# Fitting a minibinder to a VOC family protein from Oligoflexus

The site on this target, a VOC family protein from Oligoflexus, posed a mixed chemical problem. Flexible methionines and aromatic rings lay beside charged and polar groups, so a binder had to cover greasy surface while leaving those groups access to water or a partner. All structures and binding outcomes here were computed, and none was measured experimentally.

Target sequence: MGTNIKVQTCLWFDSGAEAAAEFYAGLIKNSKVTETIMRDGKPLTVTVNLAGHEVMLLNGGPHFKLTEAASIMAICDDNADADRLYKAFIKNGGTESQCGWLKDRWNVSWQIVPAAFMKMASDKNPEKVARMMEAMMSMKQLDIVKLQKAFDGK

Starting minibinder: HKKKKKTEEEREKERKRIIKLMILFLKIVKKFLRKNGVPEEEVEKVIASLAKQFVEMLEEMEKNGELDRKEAVAFMFQLMTGMPIKELEKAKQ

Here is the predicted structure of the unmutated complex.
């Protein structure tokens, strides 16, 4: 019997992978810490399932730094969840960027995106889409009410 | 015979929508950079780079036989969220 291929993402942390995994799992619905591998009584890796996606957080030390070249996109059906997630990251040591991007206190890049934005972005009318994109260009946190107003021409 | 004519008409309509969106997006980026005090010479460089990338994307879509407005929007969204952050920080020096 052969084994199936298992694929998961590994993110290199300086330190604090356990705290990060618990923070993510407590913040993102349908998420949980699934495994912790210890070395010398300290967490070496912490694996977290983030709404169905397996991510291993590795306490690898300061050898590598995460960049915006890789990010986790949280697409939120509920706009209240999008707002809650974004604000929780910022309140807990995160740094705002633009267009729903942020970098959390562990240097992981996130995009917090309301699902309604994705629906508007697929509209066939390029002028509606462009107005929405123009409004988005000046936003840090994506504001779906303002995006909808721009889309509608209000 | 008629299917090919109708398919070509739909393809040309989608090409026009994508090109119009690309032009509108370039205007939005240009306005944004100017509003944030980016020198005109750097604005022109950023716009030229984006225009080149849009042309390349459109050519690749046509080579593959499918023009996809959603793919074009996703590409523009990626450029807005990934590339402009670094260009804005660089330009504010």

Each design was made from the current lead, meaning the best binder so far. Substitutions always refer to the binder, and target residues are labeled as such.

## L24V

L24, in binder helix 1, rested against target P126 and A130. With valine in its place, predicted affinity was far lower, and leucine stayed. No reliable binding pose emerged, possibly because the shorter, beta-branched side chain lost reach and suited the helix less.

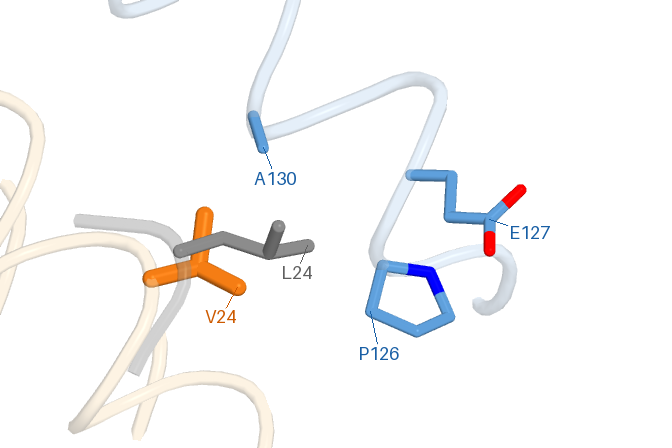
L24V near target P126, E127 and A130, with the old side chain gray, the new one orange and target residues blue. Each close-up shows one of several predicted models, with close polar atoms joined by dashes; only those that persist from model to model count as bonds in the text.

## I28A

One turn along, I28 contacted target A130 and E134. Alanine was computed to be favorable and entered the lead. A28 still touched target E134, while binder F25 and V29 gained contact with target M137. Removing bulk probably let the neighboring side chains settle closer.

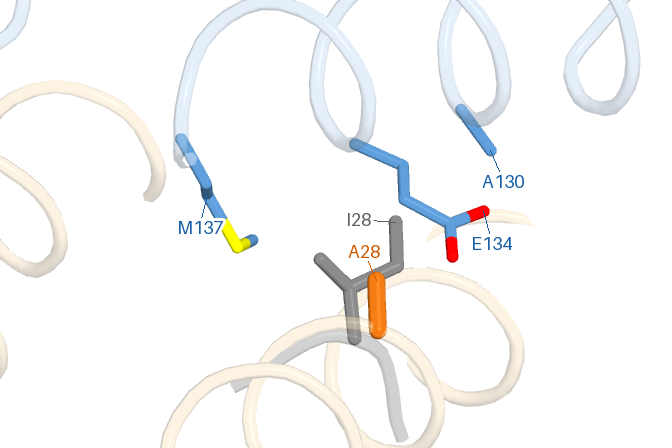
I28A beside target A130, E134 and M137.

## L24Y

L24 now lay against target P126, E127 and A130. Per the model, tyrosine sharply lowered affinity, so it was dropped. Again the binder could not be placed with confidence. With both a smaller and a larger residue failing, this spot seemed to need leucine's shape.

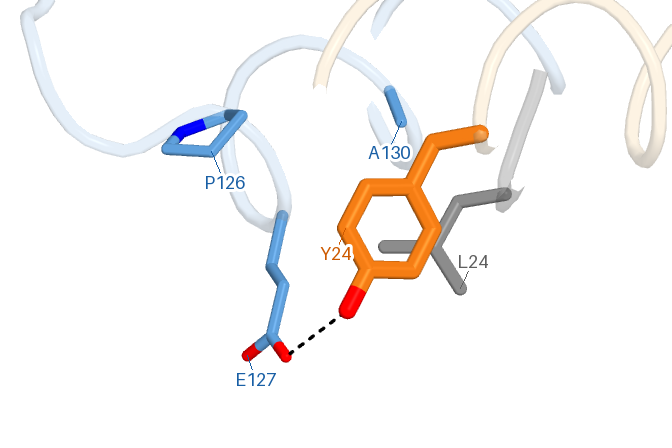
L24Y beside target P126, E127 and A130.

## K20I/R69F

K20 touched target P126 and formed a salt bridge with target E127. R69, in helix 3, hydrogen-bonded to the backbone of target S122 and D123 and leaned on target K124. The pair was predicted to beat the current lead and replaced it. I20 contacted target P126, and F69 covered target K124 and P126. Nonpolar packing may have outweighed the lost polar bonds, though neither substitution was tested alone.

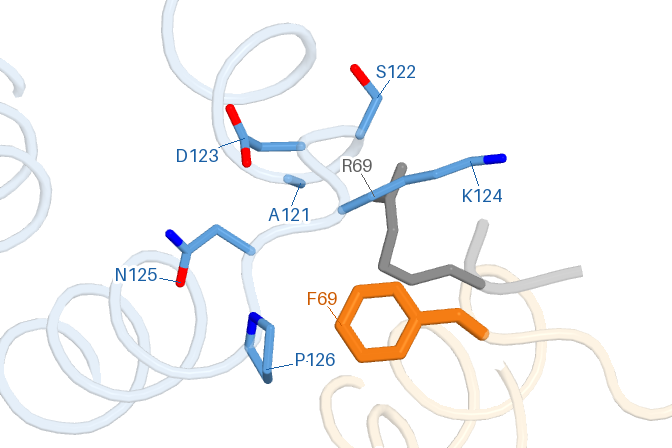
R69F along the target stretch from A121 to P126.

## R17L

R17, in helix 1, only grazed target K124 and P126. Modelled binding deteriorated with leucine, and arginine was kept. L17 and L21 both gained contact with target P126, but L21 lost target A130 and V73 lost target M133. The local gain may have cost packing farther along.

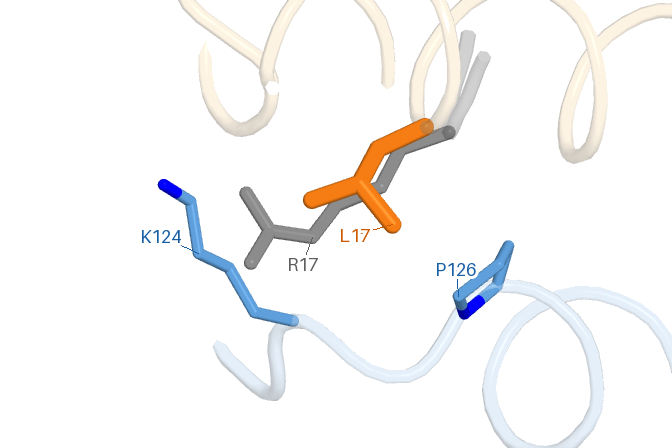
R17L near target K124 and P126.

## V73T/F77W/M83Y

In helix 3, V73 touched target V129 and M133, while F77 sat among target F117, A121, M132, M133 and M136. M83 had no lasting partner. With all three replaced, expected affinity was lower, and the lead stood.

T73 met target A121, W77 reached target M73, F117, M118, M133 and M136, and Y83 remained unengaged. Threonine's hydroxyl may have suited the greasy surroundings poorly, but the cause was not isolated.

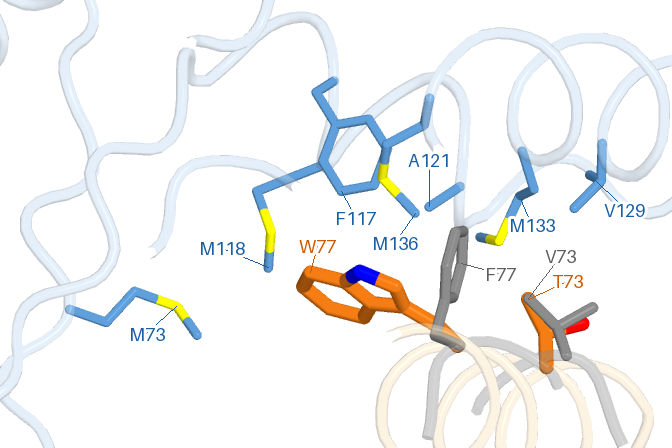
F77W and V73T among target M73, F117, M118, A121, V129, M133 and M136.

## V73W

Here V73, lying against target V129 and M133, was changed alone. Tryptophan was predicted to be strongly unfavorable and was discarded. It reached target F117, A121 and V129, but binder M76 and F77 both lost target M133. The large ring probably crowded its neighbors out of position.

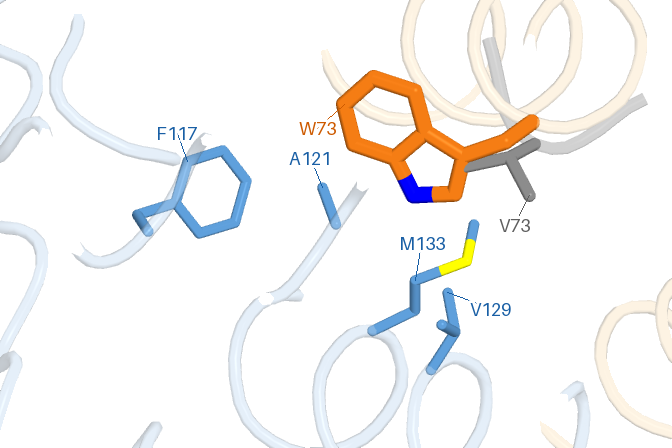
V73W among target F117, A121, V129 and M133.

## F77I

F77 spanned target F117, A121, M132, M133 and M136. The model suggested that isoleucine left affinity about the same, and the lead kept phenylalanine. I77 retained only target M133, so the contacts did not explain the tolerance.

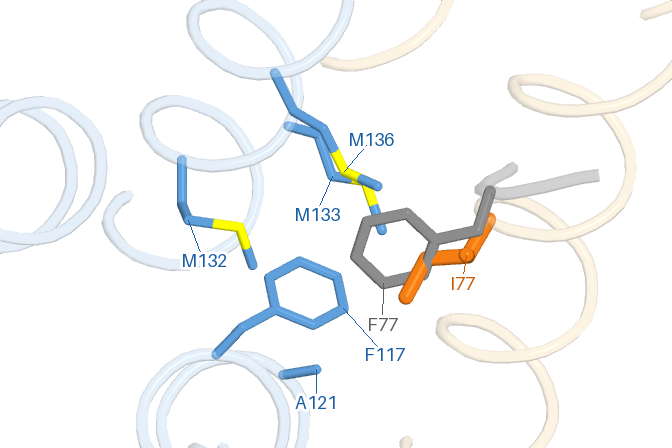
F77I facing target F117, A121, M132, M133 and M136.

## F32Y

F32, in helix 1, covered target M137 and S138. Against the current lead, tyrosine was computed to be roughly equivalent and was not adopted. Y32 kept both partners, suggesting that the added hydroxyl mattered little.

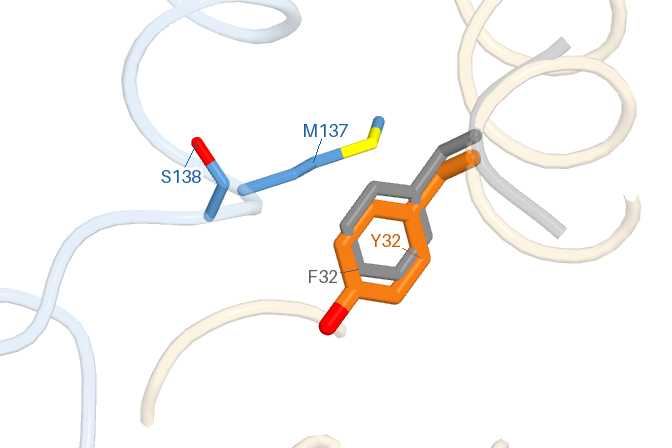
F32Y beside target M137 and S138.

## V29L/F69V/P84I

V29 touched target M137, F69 covered target K124 and P126, and P84, in helix 3, made no consistent contact. Predicted binding improved after these substitutions, and all three were carried forward.

The binder shifted on the target. L29 kept target M137, V69 had no regular partner, and I84 engaged target Q98, C99 and M137. Replacing proline plausibly helped both helix and packing, although the credit belonged to the set.

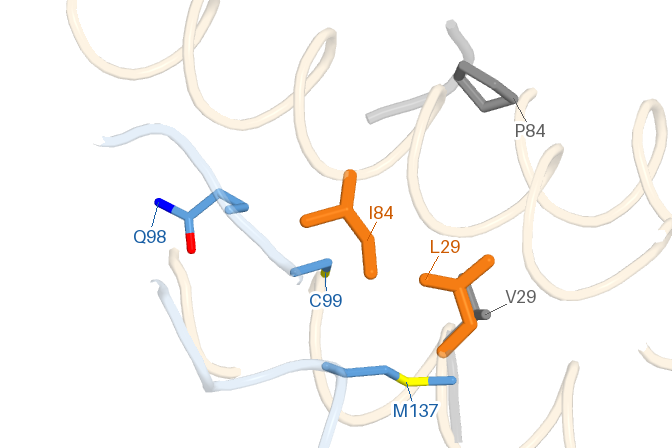
P84I and V29L near target Q98, C99 and M137, with the old binder laid onto the new pose.

## L21Y/K31L/F77Q

L21 contacted target P126 and V129, K31 formed a salt bridge with target E134, and F77 met target F117, M133 and M136. Once these were substituted, computed affinity was far lower, and the lead was retained. No dependable pose remained to inspect. Losing a charge pair and putting polar groups into hydrophobic contacts could each have contributed.

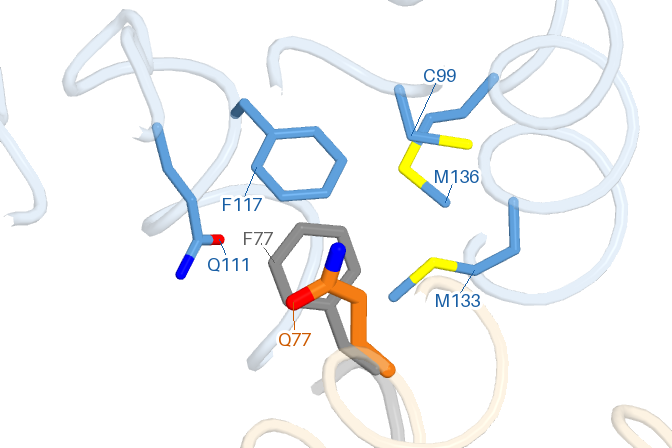
F77Q near target C99, Q111, F117, M133 and M136.

## L21V/A28G/F32M

Along helix 1, L21 touched target P126 and V129, A28 target E134 and M137, and F32 target M137 and S138. The combination was modelled as strongly unfavorable and was set aside. V21 kept only target P126, G28 hardly reached its partners, and M32 kept only target M137. Thinner packing and glycine's flexibility were both plausible causes.

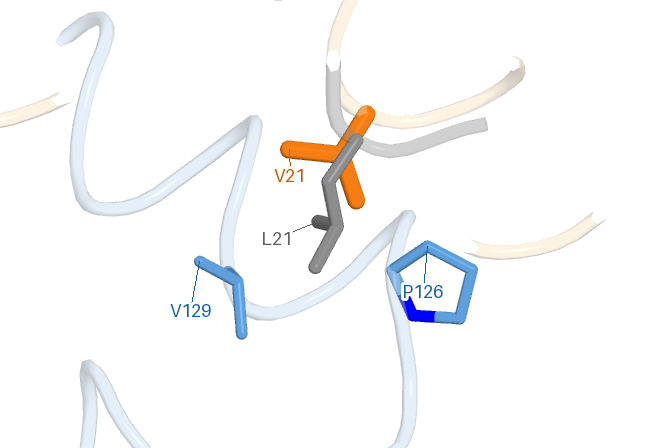
L21V beside target P126 and V129.

## F77W

In the current lead, F77 rested on target F117, M133 and M136. Per the model, tryptophan raised affinity, and this design became the lead. W77 contacted target V113, F117, M118 and M133, while binder T81 traded target M136 for target W101.

The broader ring probably filled this hydrophobic patch more fully. Its earlier appearance in a losing design had involved two other substitutions and a different pose.

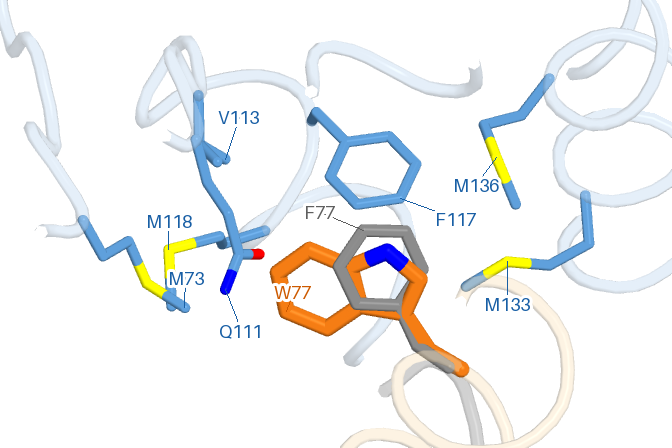
F77W among target M73, Q111, V113, F117, M118, M133 and M136.

## K70Y/Q78V

In helix 3, K70 leaned on target S122 and Q78 hydrogen-bonded to target Q111. The pair was predicted to be far worse than the current lead and was rejected. Y70 contacted target M118, which W77 lost, and V78 only skimmed target M73 and Q111. The missing hydrogen bond, competition between the rings, or both may have been responsible.

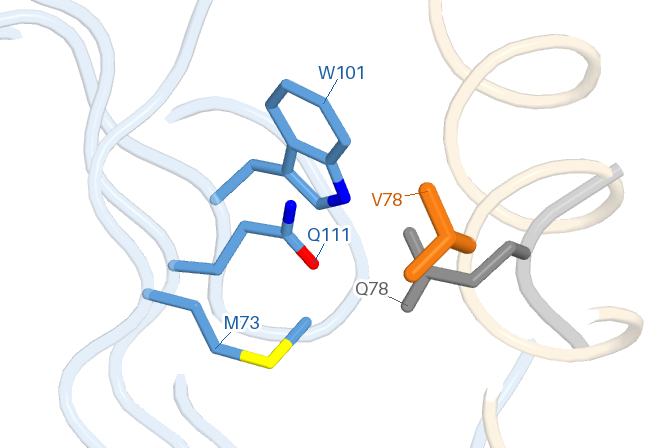
Q78V near target M73, W101 and Q111.

## I20F/F25W/K70Q

I20 touched target P126, F25 lay across target V129, A130 and M133, and K70 met target S122. Computed binding deteriorated greatly, so none of the substitutions was kept. F20 added target E127 and Q70 held target S122, but W25 lost target V129 and the K31 salt bridge disappeared. The larger rings may have displaced helix 1.

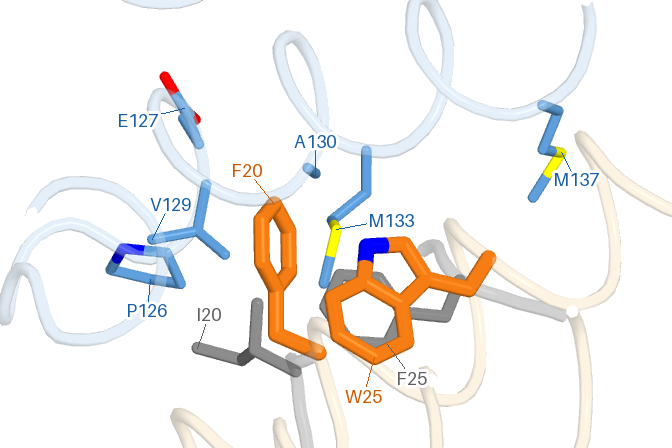
F25W and I20F along target P126, E127, V129, A130, M133 and M137.

## R17Y

By now R17 contacted target K124 and P126 and hydrogen-bonded to that lysine's backbone. With tyrosine there, predicted affinity was essentially unchanged, and arginine stayed. Y17 kept both contacts and bonded to the backbone of target D123 instead, apparently an even trade.

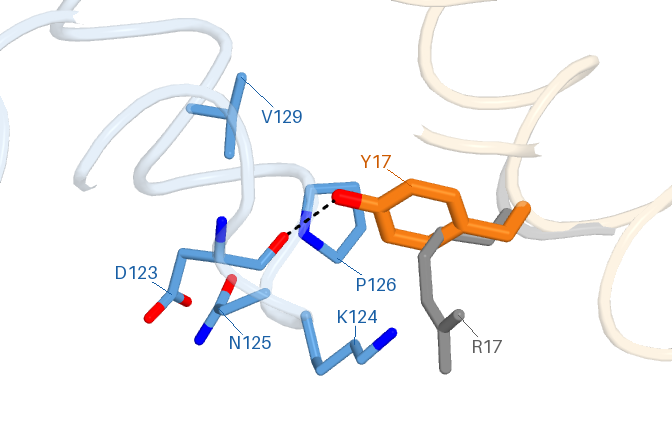
R17Y beside target D123, K124, N125, P126 and V129.

## E89D

E89, in helix 3, sat near the similarly negative target E68. Aspartate had no clear computed effect, and the lead was unchanged. D89 remained close to that glutamate, so shortening the side chain presumably did little to any repulsion.

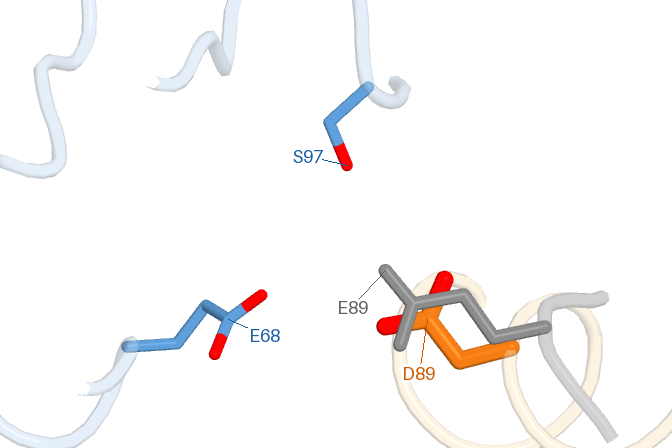
E89D near target E68 and S97.

## The resulting binder and the target's preferences

The best design carried K20I/I28A/V29L/R69V/F77W/P84I. It was predicted to bind far better than the start, with a confidently modelled interface.

Final sequence: HKKKKKTEEEREKERKRIIILMILFLKALKKFLRKNGVPEEEVEKVIASLAKQFVEMLEEMEKNGELDVKEAVAFMWQLMTGMIIKELEKAKQ

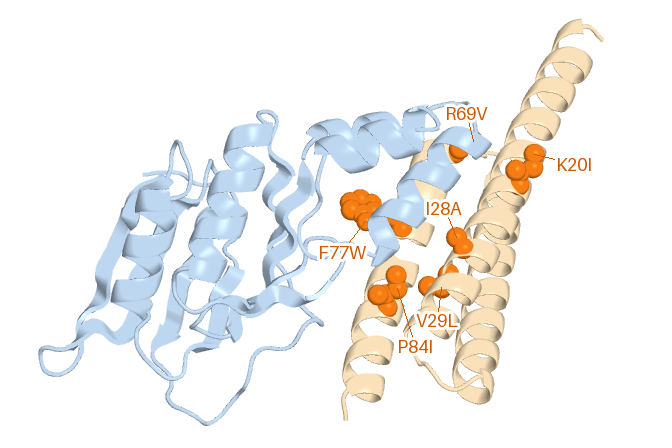
The final complex, with the target pale blue, the binder pale orange and side chains that differ from the start as orange spheres.

On helix 1, the predictions favored a nonpolar face of carefully graded size. I20 and L21 met target P126, leucine at 24 fitted target A130, and F25 reached target V129 and M133. Alanine at 28, leucine at 29 and phenylalanine or tyrosine at 32 surrounded target M137.

On helix 3, they favored compact valine at 73 and, in the final pose, tryptophan at 77 against target V113, F117, M118 and M133. T81, I84 and I85 extended the interface over target Q98, C99 and W101. The preferred design also kept polar links from K31 to target E134, from Q78 to target Q111, and from R17 to the target backbone, where tyrosine served about as well.

The predictions argued against valine or tyrosine at 24, tryptophan at 73 and leucine at 17. Glycine at 28, glutamine at 77, larger rings at 20 and 25, and loss of the K31 or Q78 links were also suspect, though each appeared only alongside other substitutions.